# Mutating a nanobody against an integron cassette protein

The target is an integron cassette protein from Oxalobacteraceae.

Target sequence: MKNEIRVARAEITSIDSQGFWLRCHREELYLPFAMYPWFEDATVAQLCRVECFGDTCLYWPGLDLELSVESIRLSMSAPQRNPPNLS

Starting nanobody, numbered sequentially: EVQLVESGGGVVQPGGSLRLSCAASGFTFSNANLYWYRQAAGIERELIASISTGGYTAYVDSVKGRFTISRDNSENTMYLQMNSLRAEDTGLYYCTAIDFRRYGTRINDYRYWGQGTLVTVSS

In silico complex, binder last:
Amino acid sequence: MKNEIRVARAEITSIDSQGFWLRCHREELYLPFAMYPWFEDATVAQLCRVECFGDTCLYWPGLDLELSVESIRLSMSAPQRNPPNLS
Amino acid sequence: EVQLVESGGGVVQPGGSLRLSCAASGFTFSNANLYWYRQAAGIERELIASISTGGYTAYVDSVKGRFTISRDNSENTMYLQMNSLRAEDTGLYYCTAIDFRRYGTRINDYRYWGQGTLVTVSS
Repeated sequence: MKNEIRVARAEITSIDSQGFWLRCHREELYLPFAMYPWFEDATVAQLCRVECFGDTCLYWPGLDLELSVESIRLSMSAPQRNPPNLS
Repeated sequence: EVQLVESGGGVVQPGGSLRLSCAASGFTFSNANLYWYRQAAGIERELIASISTGGYTAYVDSVKGRFTISRDNSENTMYLQMNSLRAEDTGLYYCTAIDFRRYGTRINDYRYWGQGTLVTVSS
């Protein structure tokens, strides 16, 4: 059986002062700026242009940045120490 | 060759304390996000604590207030101070690093796992 990786556009679902949420294949993922600082200086266009490859990788062409979904899940299961939680 | 070597595990009574260490080599330690996981018998590994490159820390609720993660970039070592240990804290403790490497203009993450150190909390 041939294995295919689906490439789809991910959607930024919210942005706050501490990070942002995106959806890839019905999975909501949170990226805190403290763990992923490249996003703090990104333009909105760069941030919002993101592709998901199956359920394993995300790619931001405007930043030339590839992150594994597993790495992002690691960040999501531990709450931020500081500052105020906006979600 | 990347290496993550955990140490400091052992047998303690409930309410006791242990300090775990993770000595790292083979990557730029200061540029990595670092994590502690644990795995009890018959259970999936669970994230328990993380520390960013900038020193921001996060914990799962079950260890918050009892465990403290820290890093010493000059010694390429991450620590986990575990206080008020409970029987449910028993397990194999792994350190994990996510190293961000640049190849030309591209940035990729690379994930590395240690071999683990055993913590047993029993009376």

All structures and effects described here are predicted, and none comes from measurement.

## F100Y

Problem: Could F100Y, in CDR3, weaken the interaction with the target?

Solution: Yes, it is predicted to weaken it. F100 rests against the target's Y36, W38 and L67, whereas the tyrosine variant has no reliable pose. The added hydroxyl may be hard to accommodate among these largely nonpolar side chains. The starting design remains the current lead.

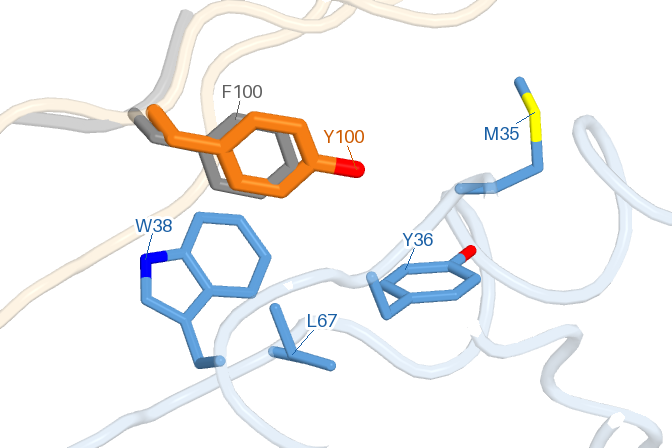
F100Y beside target M35, Y36, W38 and L67, with the old side chain gray, the new one orange and target residues blue. Here and below, any dashes link polar atoms that lie close in one sampled model; the text follows the consensus of the predictions, so the two can differ.

## R106K

Problem: Is binding lost with R106K, in CDR3?

Solution: Yes, predicted binding declines. R106 lies against target Y59 and forms salt bridges with target D64 and E66. Lysine keeps the charge, yet the variant cannot be placed confidently, suggesting that arginine's broad, flat end matters here.

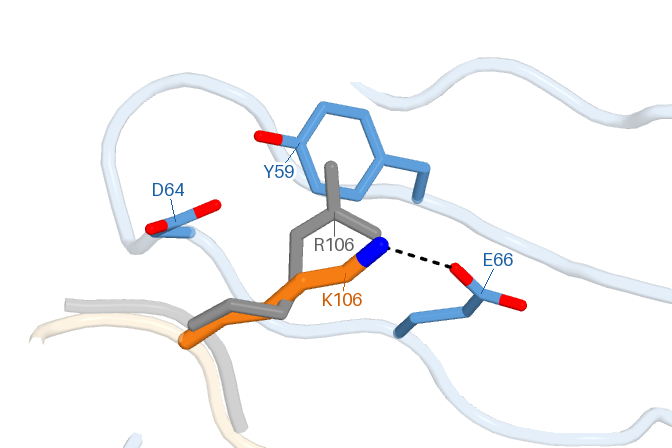
R106K beside target Y59, D64 and E66.

## D109S

Problem: Does D109S, in CDR3, give better affinity than the current lead has?

Solution: No, predicted affinity is far poorer. D109 touches target L67 and hydrogen-bonds to target S68 and S71, including the S68 backbone. The variant's pose is uncertain, but the shorter, neutral serine probably cannot reproduce these bonds.

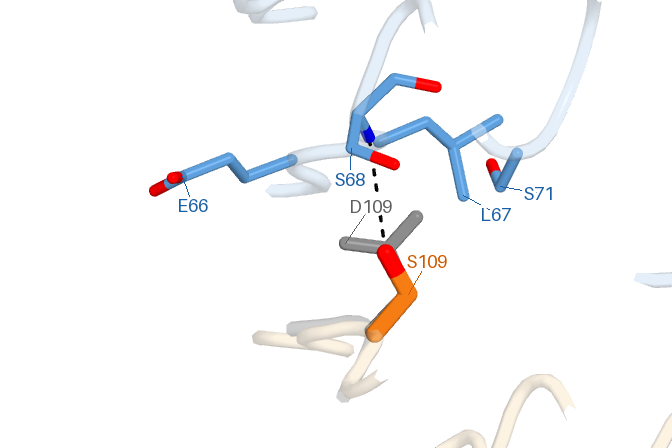
D109S near target L67, S68 and S71.

## N108R

Problem: Does binding survive the CDR3 mutation N108R intact?

Solution: Yes, and it is predicted to improve. N108 only grazes target E66, while the longer, positive arginine lies against it and forms a salt bridge, the likely source of the gain. Binder R106 also acquires a hydrogen bond to target Y59. This variant becomes the current lead.

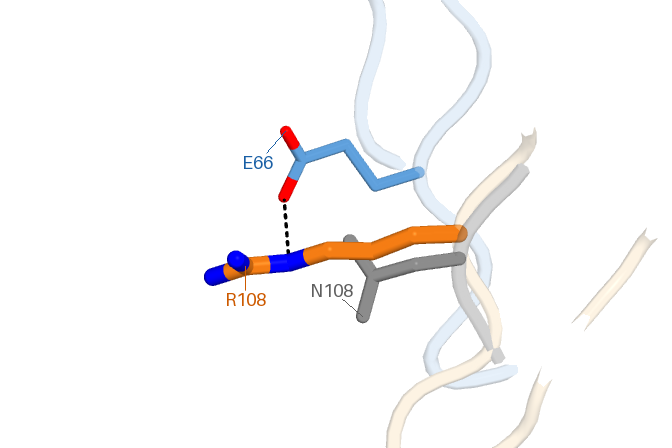
N108R beside target E66.

## D109N

Problem: Would D109N make the nanobody bind any differently from the current lead?

Solution: Yes, far more weakly in the prediction. D109 hydrogen-bonds to target S68 and S71, and no dependable pose emerges with asparagine. Since the two are nearly the same size, the site seems to need the carboxylate, a stronger hydrogen-bond acceptor than an amide.

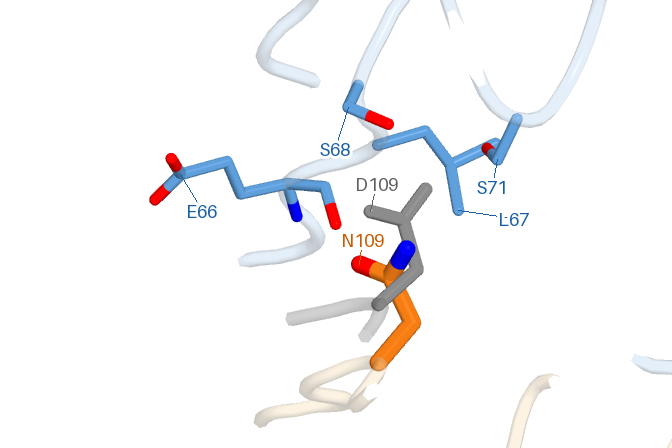
D109N near target L67, S68 and S71.

## R106P

Problem: Could R106P weaken the interaction?

Solution: Yes, a large weakening is expected. R106 bonds with target Y59, D64 and E66, whereas the proline variant has no trustworthy placement. Proline lacks arginine's reach and restricts the backbone, so it may also distort the neighboring stretch of CDR3.

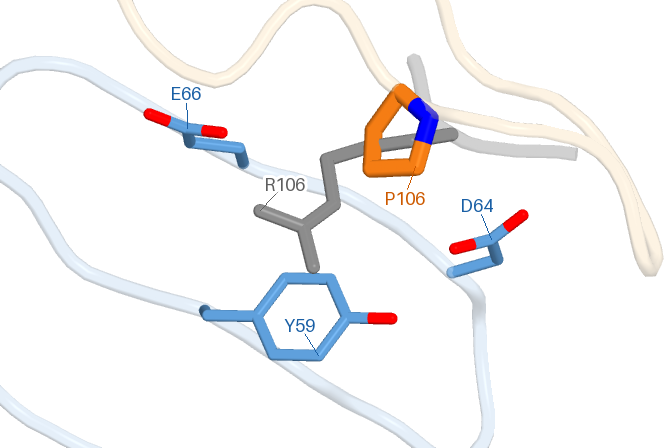
R106P beside target Y59, D64 and E66.

## R106K in the N108R background

Problem: Is binding lost with R106K now that the binder carries R108?

Solution: No, predicted binding is preserved. K106 forms a salt bridge with target E66 and a backbone hydrogen bond to target D64. It gives up the target Y59 contact and the D64 salt bridge, and binder R111 loses its salt bridge to target E70. Only N108R separates this from the earlier lysine variant, so R108 apparently cushions the change. The current lead keeps R106.

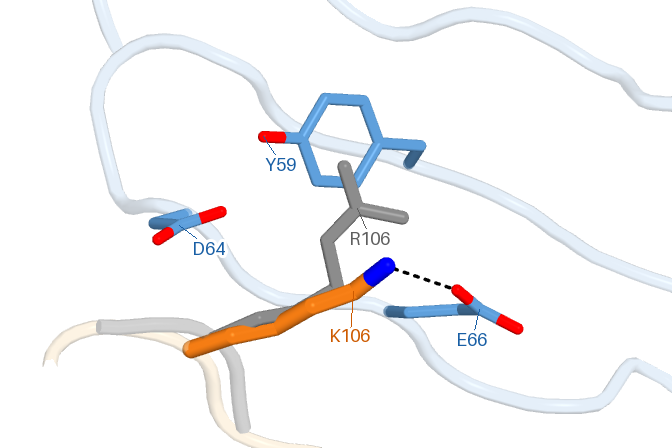
R106K with target Y59, D64 and E66.

## Y35R

Problem: Does Y35R, in CDR1, improve on the current lead's affinity?

Solution: No, computed affinity is much poorer. Binder Y35 sits against target M35 and S75, and arginine leaves the pose in doubt. An aromatic ring probably suits this uncharged patch better than a charged group does.

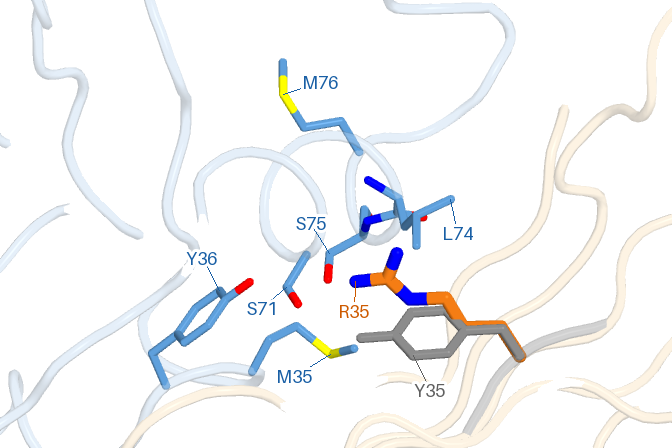
Y35R, with the variant laid onto the earlier design's pose, near target M35, Y36, L74 and S75.

## I98E

Problem: Does binding survive I98E, in CDR3, intact?

Solution: Yes, and modelled binding improves. I98 touches target S71, whereas glutamate meets target Y36 and hydrogen-bonds to it. Binder R111 gains a bond to the target's S71 backbone but loses one to S68, and binder D109 loses its bonds to both serine side chains. The new polar contacts appear to outweigh these losses. I98E joins N108R in the current lead.

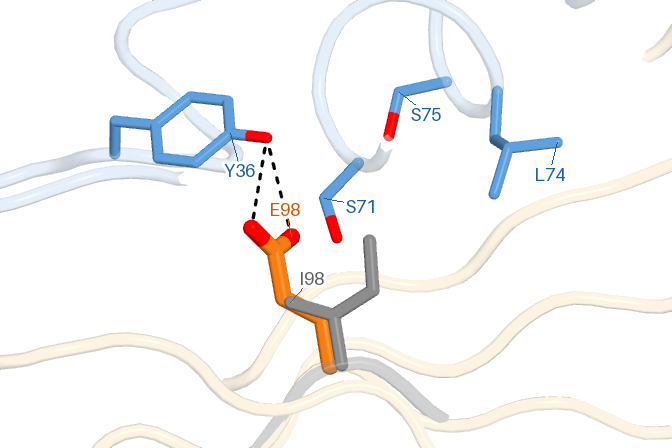
I98E among target Y36, S71, L74 and S75.

## R106Y

Problem: Would R106Y leave the nanobody binding any differently?

Solution: Yes, it is predicted to bind more strongly. Arginine's salt bridges to target D64 and E66 disappear, but tyrosine lies across target Y59, D64 and E66, hydrogen-bonding to E66 and, through its backbone, to D64. Binder E98 and T105 also settle against target S71 and D64, respectively. A flat group with a polar edge seems to count for more than charge here. R106Y is carried forward.

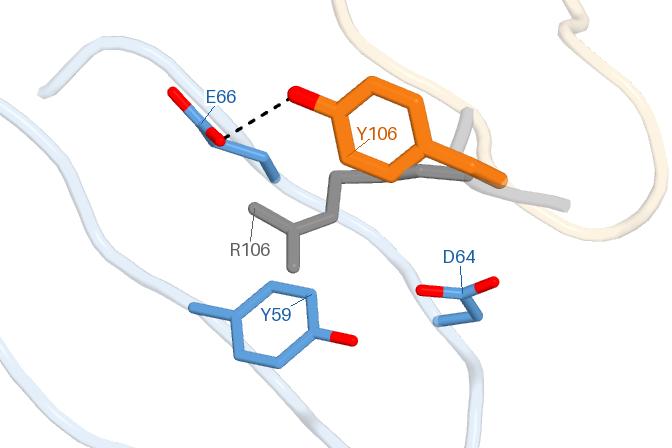
R106Y beside target Y59, D64 and E66.

## N33I

Problem: Could N33I, in CDR1, weaken the interaction?

Solution: Yes, the predicted weakening is severe. N33 touches target M35 and hydrogen-bonds to its backbone. Isoleucine's side chain cannot make that bond, which may be why the variant has no reliable pose.

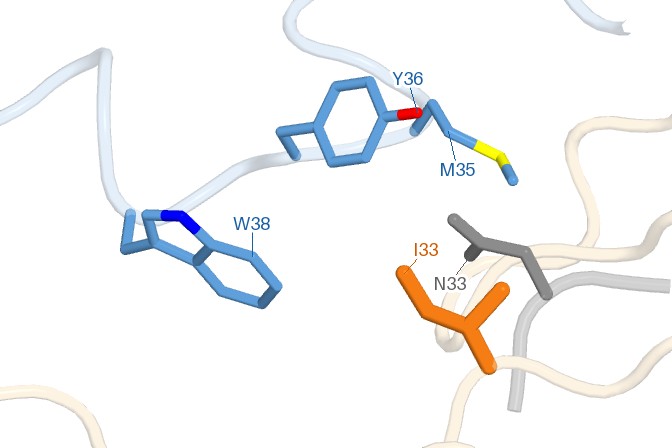
N33I near target M35, Y36 and W38.

## E98M

Problem: Is binding lost with E98M?

Solution: Yes, computed binding declines. Methionine keeps glutamate's packing against target Y36 and S71 but drops the hydrogen bond to Y36. Elsewhere, binder L47 gains contact with target S75, and binder R111 stops packing against target S71. With both isoleucine and methionine behind glutamate, the hydrogen bond is the likely advantage.

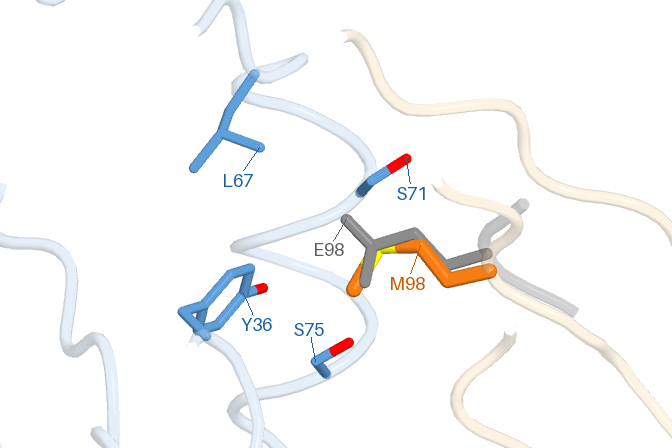
E98M among target Y36, L67, S71 and S75.

## D109R

Problem: Does D109R give better affinity than the current lead has?

Solution: No, expected affinity is far poorer. D109 bonds to the target backbone at E66 and S68. Arginine still reaches target E66 and L67, but bonds to the S68 side chain instead of its backbone. The nanobody shifts: its framework Y37 lets go of target L74, while its L47 meets target E70 and L74. The long, positive side chain seems to fit only by displacing the binder.

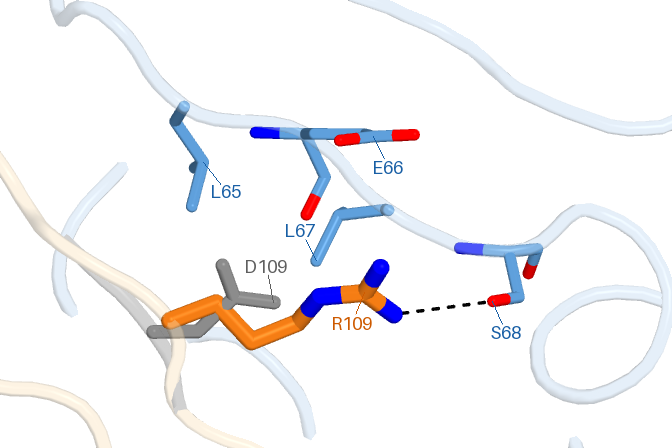
D109R, with the old binder laid onto the new pose, near target L65, E66, L67 and S68.

## T105S

Problem: Does binding survive T105S, in CDR3, intact?

Solution: Yes, it is predicted to stay intact. Both side chains touch target D64 and hydrogen-bond to it, so threonine's extra methyl looks dispensable. The current lead retains T105.

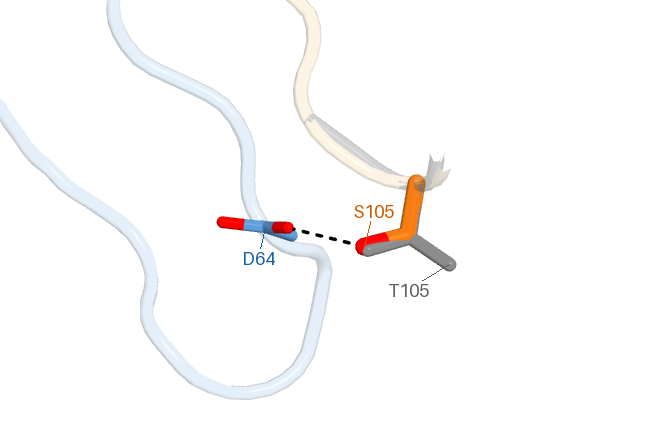
T105S beside target D64.

## I107L

Problem: Would I107L, in CDR3, change how well the nanobody binds?

Solution: No, essentially no difference is predicted. Like isoleucine, leucine nestles against target W38 and L65 while its backbone pairs with that of target D64 and E66. Binder F100 loses contact with target L67 at no evident cost. Similar nonpolar bulk appears sufficient, and I107 stays.

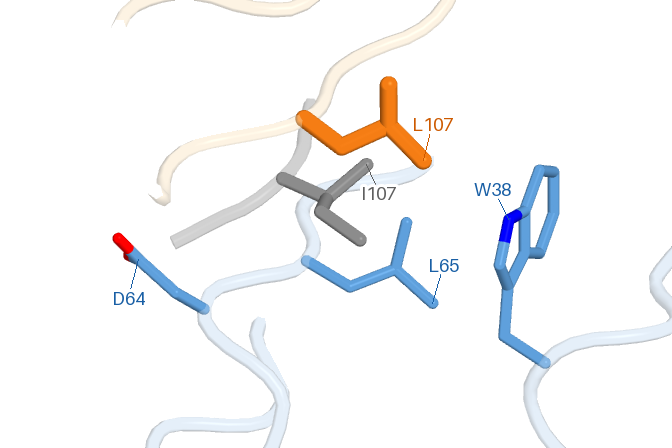
I107L near target W38, D64 and L65.

## I107T

Problem: Could I107T weaken the interaction?

Solution: Yes, it is expected to weaken it greatly. The nanobody adopts a different pose, in which T107 only brushes target E66. The packing against target W38 and L65 is gone, as is the backbone pairing. Threonine is branched like isoleucine but smaller and polar, so hydrophobic bulk probably anchors this segment.

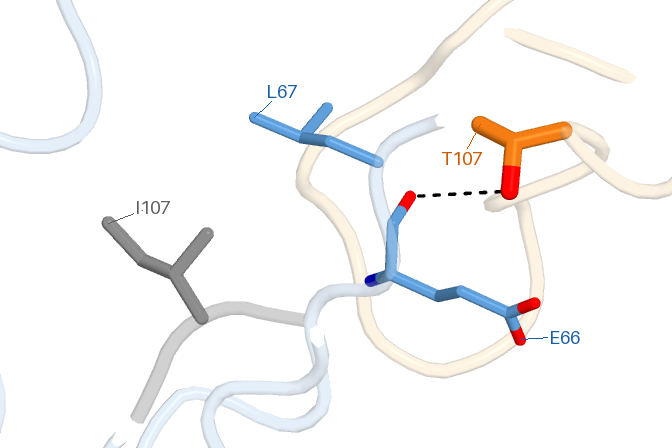
I107T, with the old binder laid onto the new pose, near target E66 and L67.

## N33R

Problem: Is binding lost with N33R?

Solution: Yes, predicted binding falls sharply. Arginine still touches target M35 and bonds to its backbone, and binder E98 gains a bond to target S71. However, binder Y35, S52 and Y56 lose contact with target S75, M35 and A34, respectively. The longer side chain may disturb nearby packing, suggesting that this position needs compactness as well as a hydrogen bond.

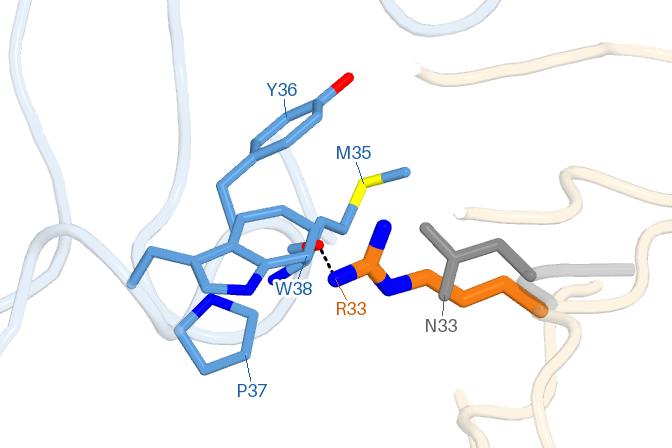
N33R near target M35, Y36, P37 and W38.

## R111K

Problem: Does R111K, in CDR3, improve on the current lead's affinity?

Solution: No, modelled affinity is poorer. R111 rests against target S71 and L74 and hydrogen-bonds to the S71 side chain and backbone. Lysine hardly reaches either residue, although binder L47 gains contact with target S75. Arginine's length and multiple donors seem to matter beyond its charge, and R111 stays.

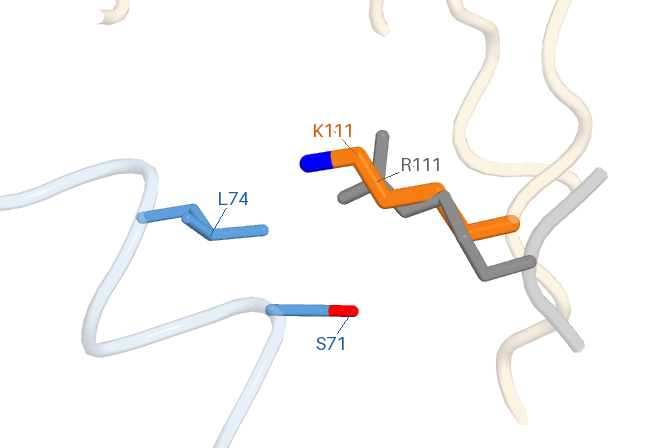
R111K beside target S71 and L74.

## I98E+R106Y+N108R

The best design carries I98E+R106Y+N108R. It has a confidently modelled interface and is predicted to bind far better than the start.

Final sequence: EVQLVESGGGVVQPGGSLRLSCAASGFTFSNANLYWYRQAAGIERELIASISTGGYTAYVDSVKGRFTISRDNSENTMYLQMNSLRAEDTGLYYCTAEDFRRYGTYIRDYRYWGQGTLVTVSS

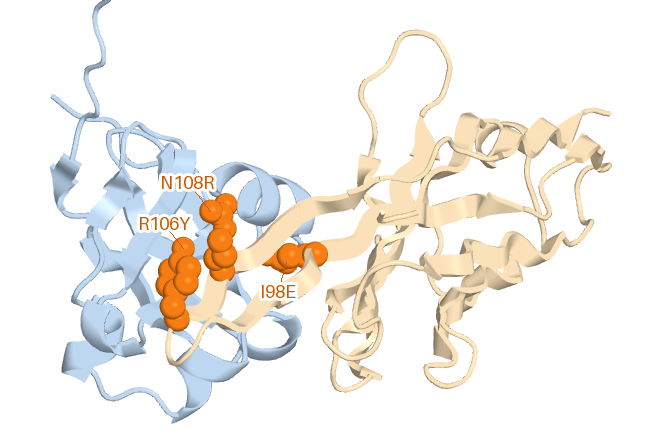
The final complex, with the target pale blue, the binder pale orange and the side chains of I98E+R106Y+N108R as orange spheres.

## What this target wants from a binder

The predictions favor a CDR3 whose backbone pairs with the target strand at D64 and E66. On the binder, this segment does best with tyrosine at 106, isoleucine or leucine at 107 facing target W38 and L65, arginine at 108 for target E66, and aspartate at 109 for the target's S68 backbone. Either threonine or serine serves at 105.

Around that core, they favor binder F100 against the nonpolar patch, binder E98 bonding to target Y36, and binder R111 bonding to target S71. In CDR1, a compact, polar N33 and an aromatic Y35 meet target M35.

They argue most strongly against serine, asparagine or arginine at binder position 109, proline at 106, threonine at 107, isoleucine or arginine at 33, and arginine at 35. Tyrosine at 100, methionine at 98 and lysine at 111 carry smaller but clear predicted costs.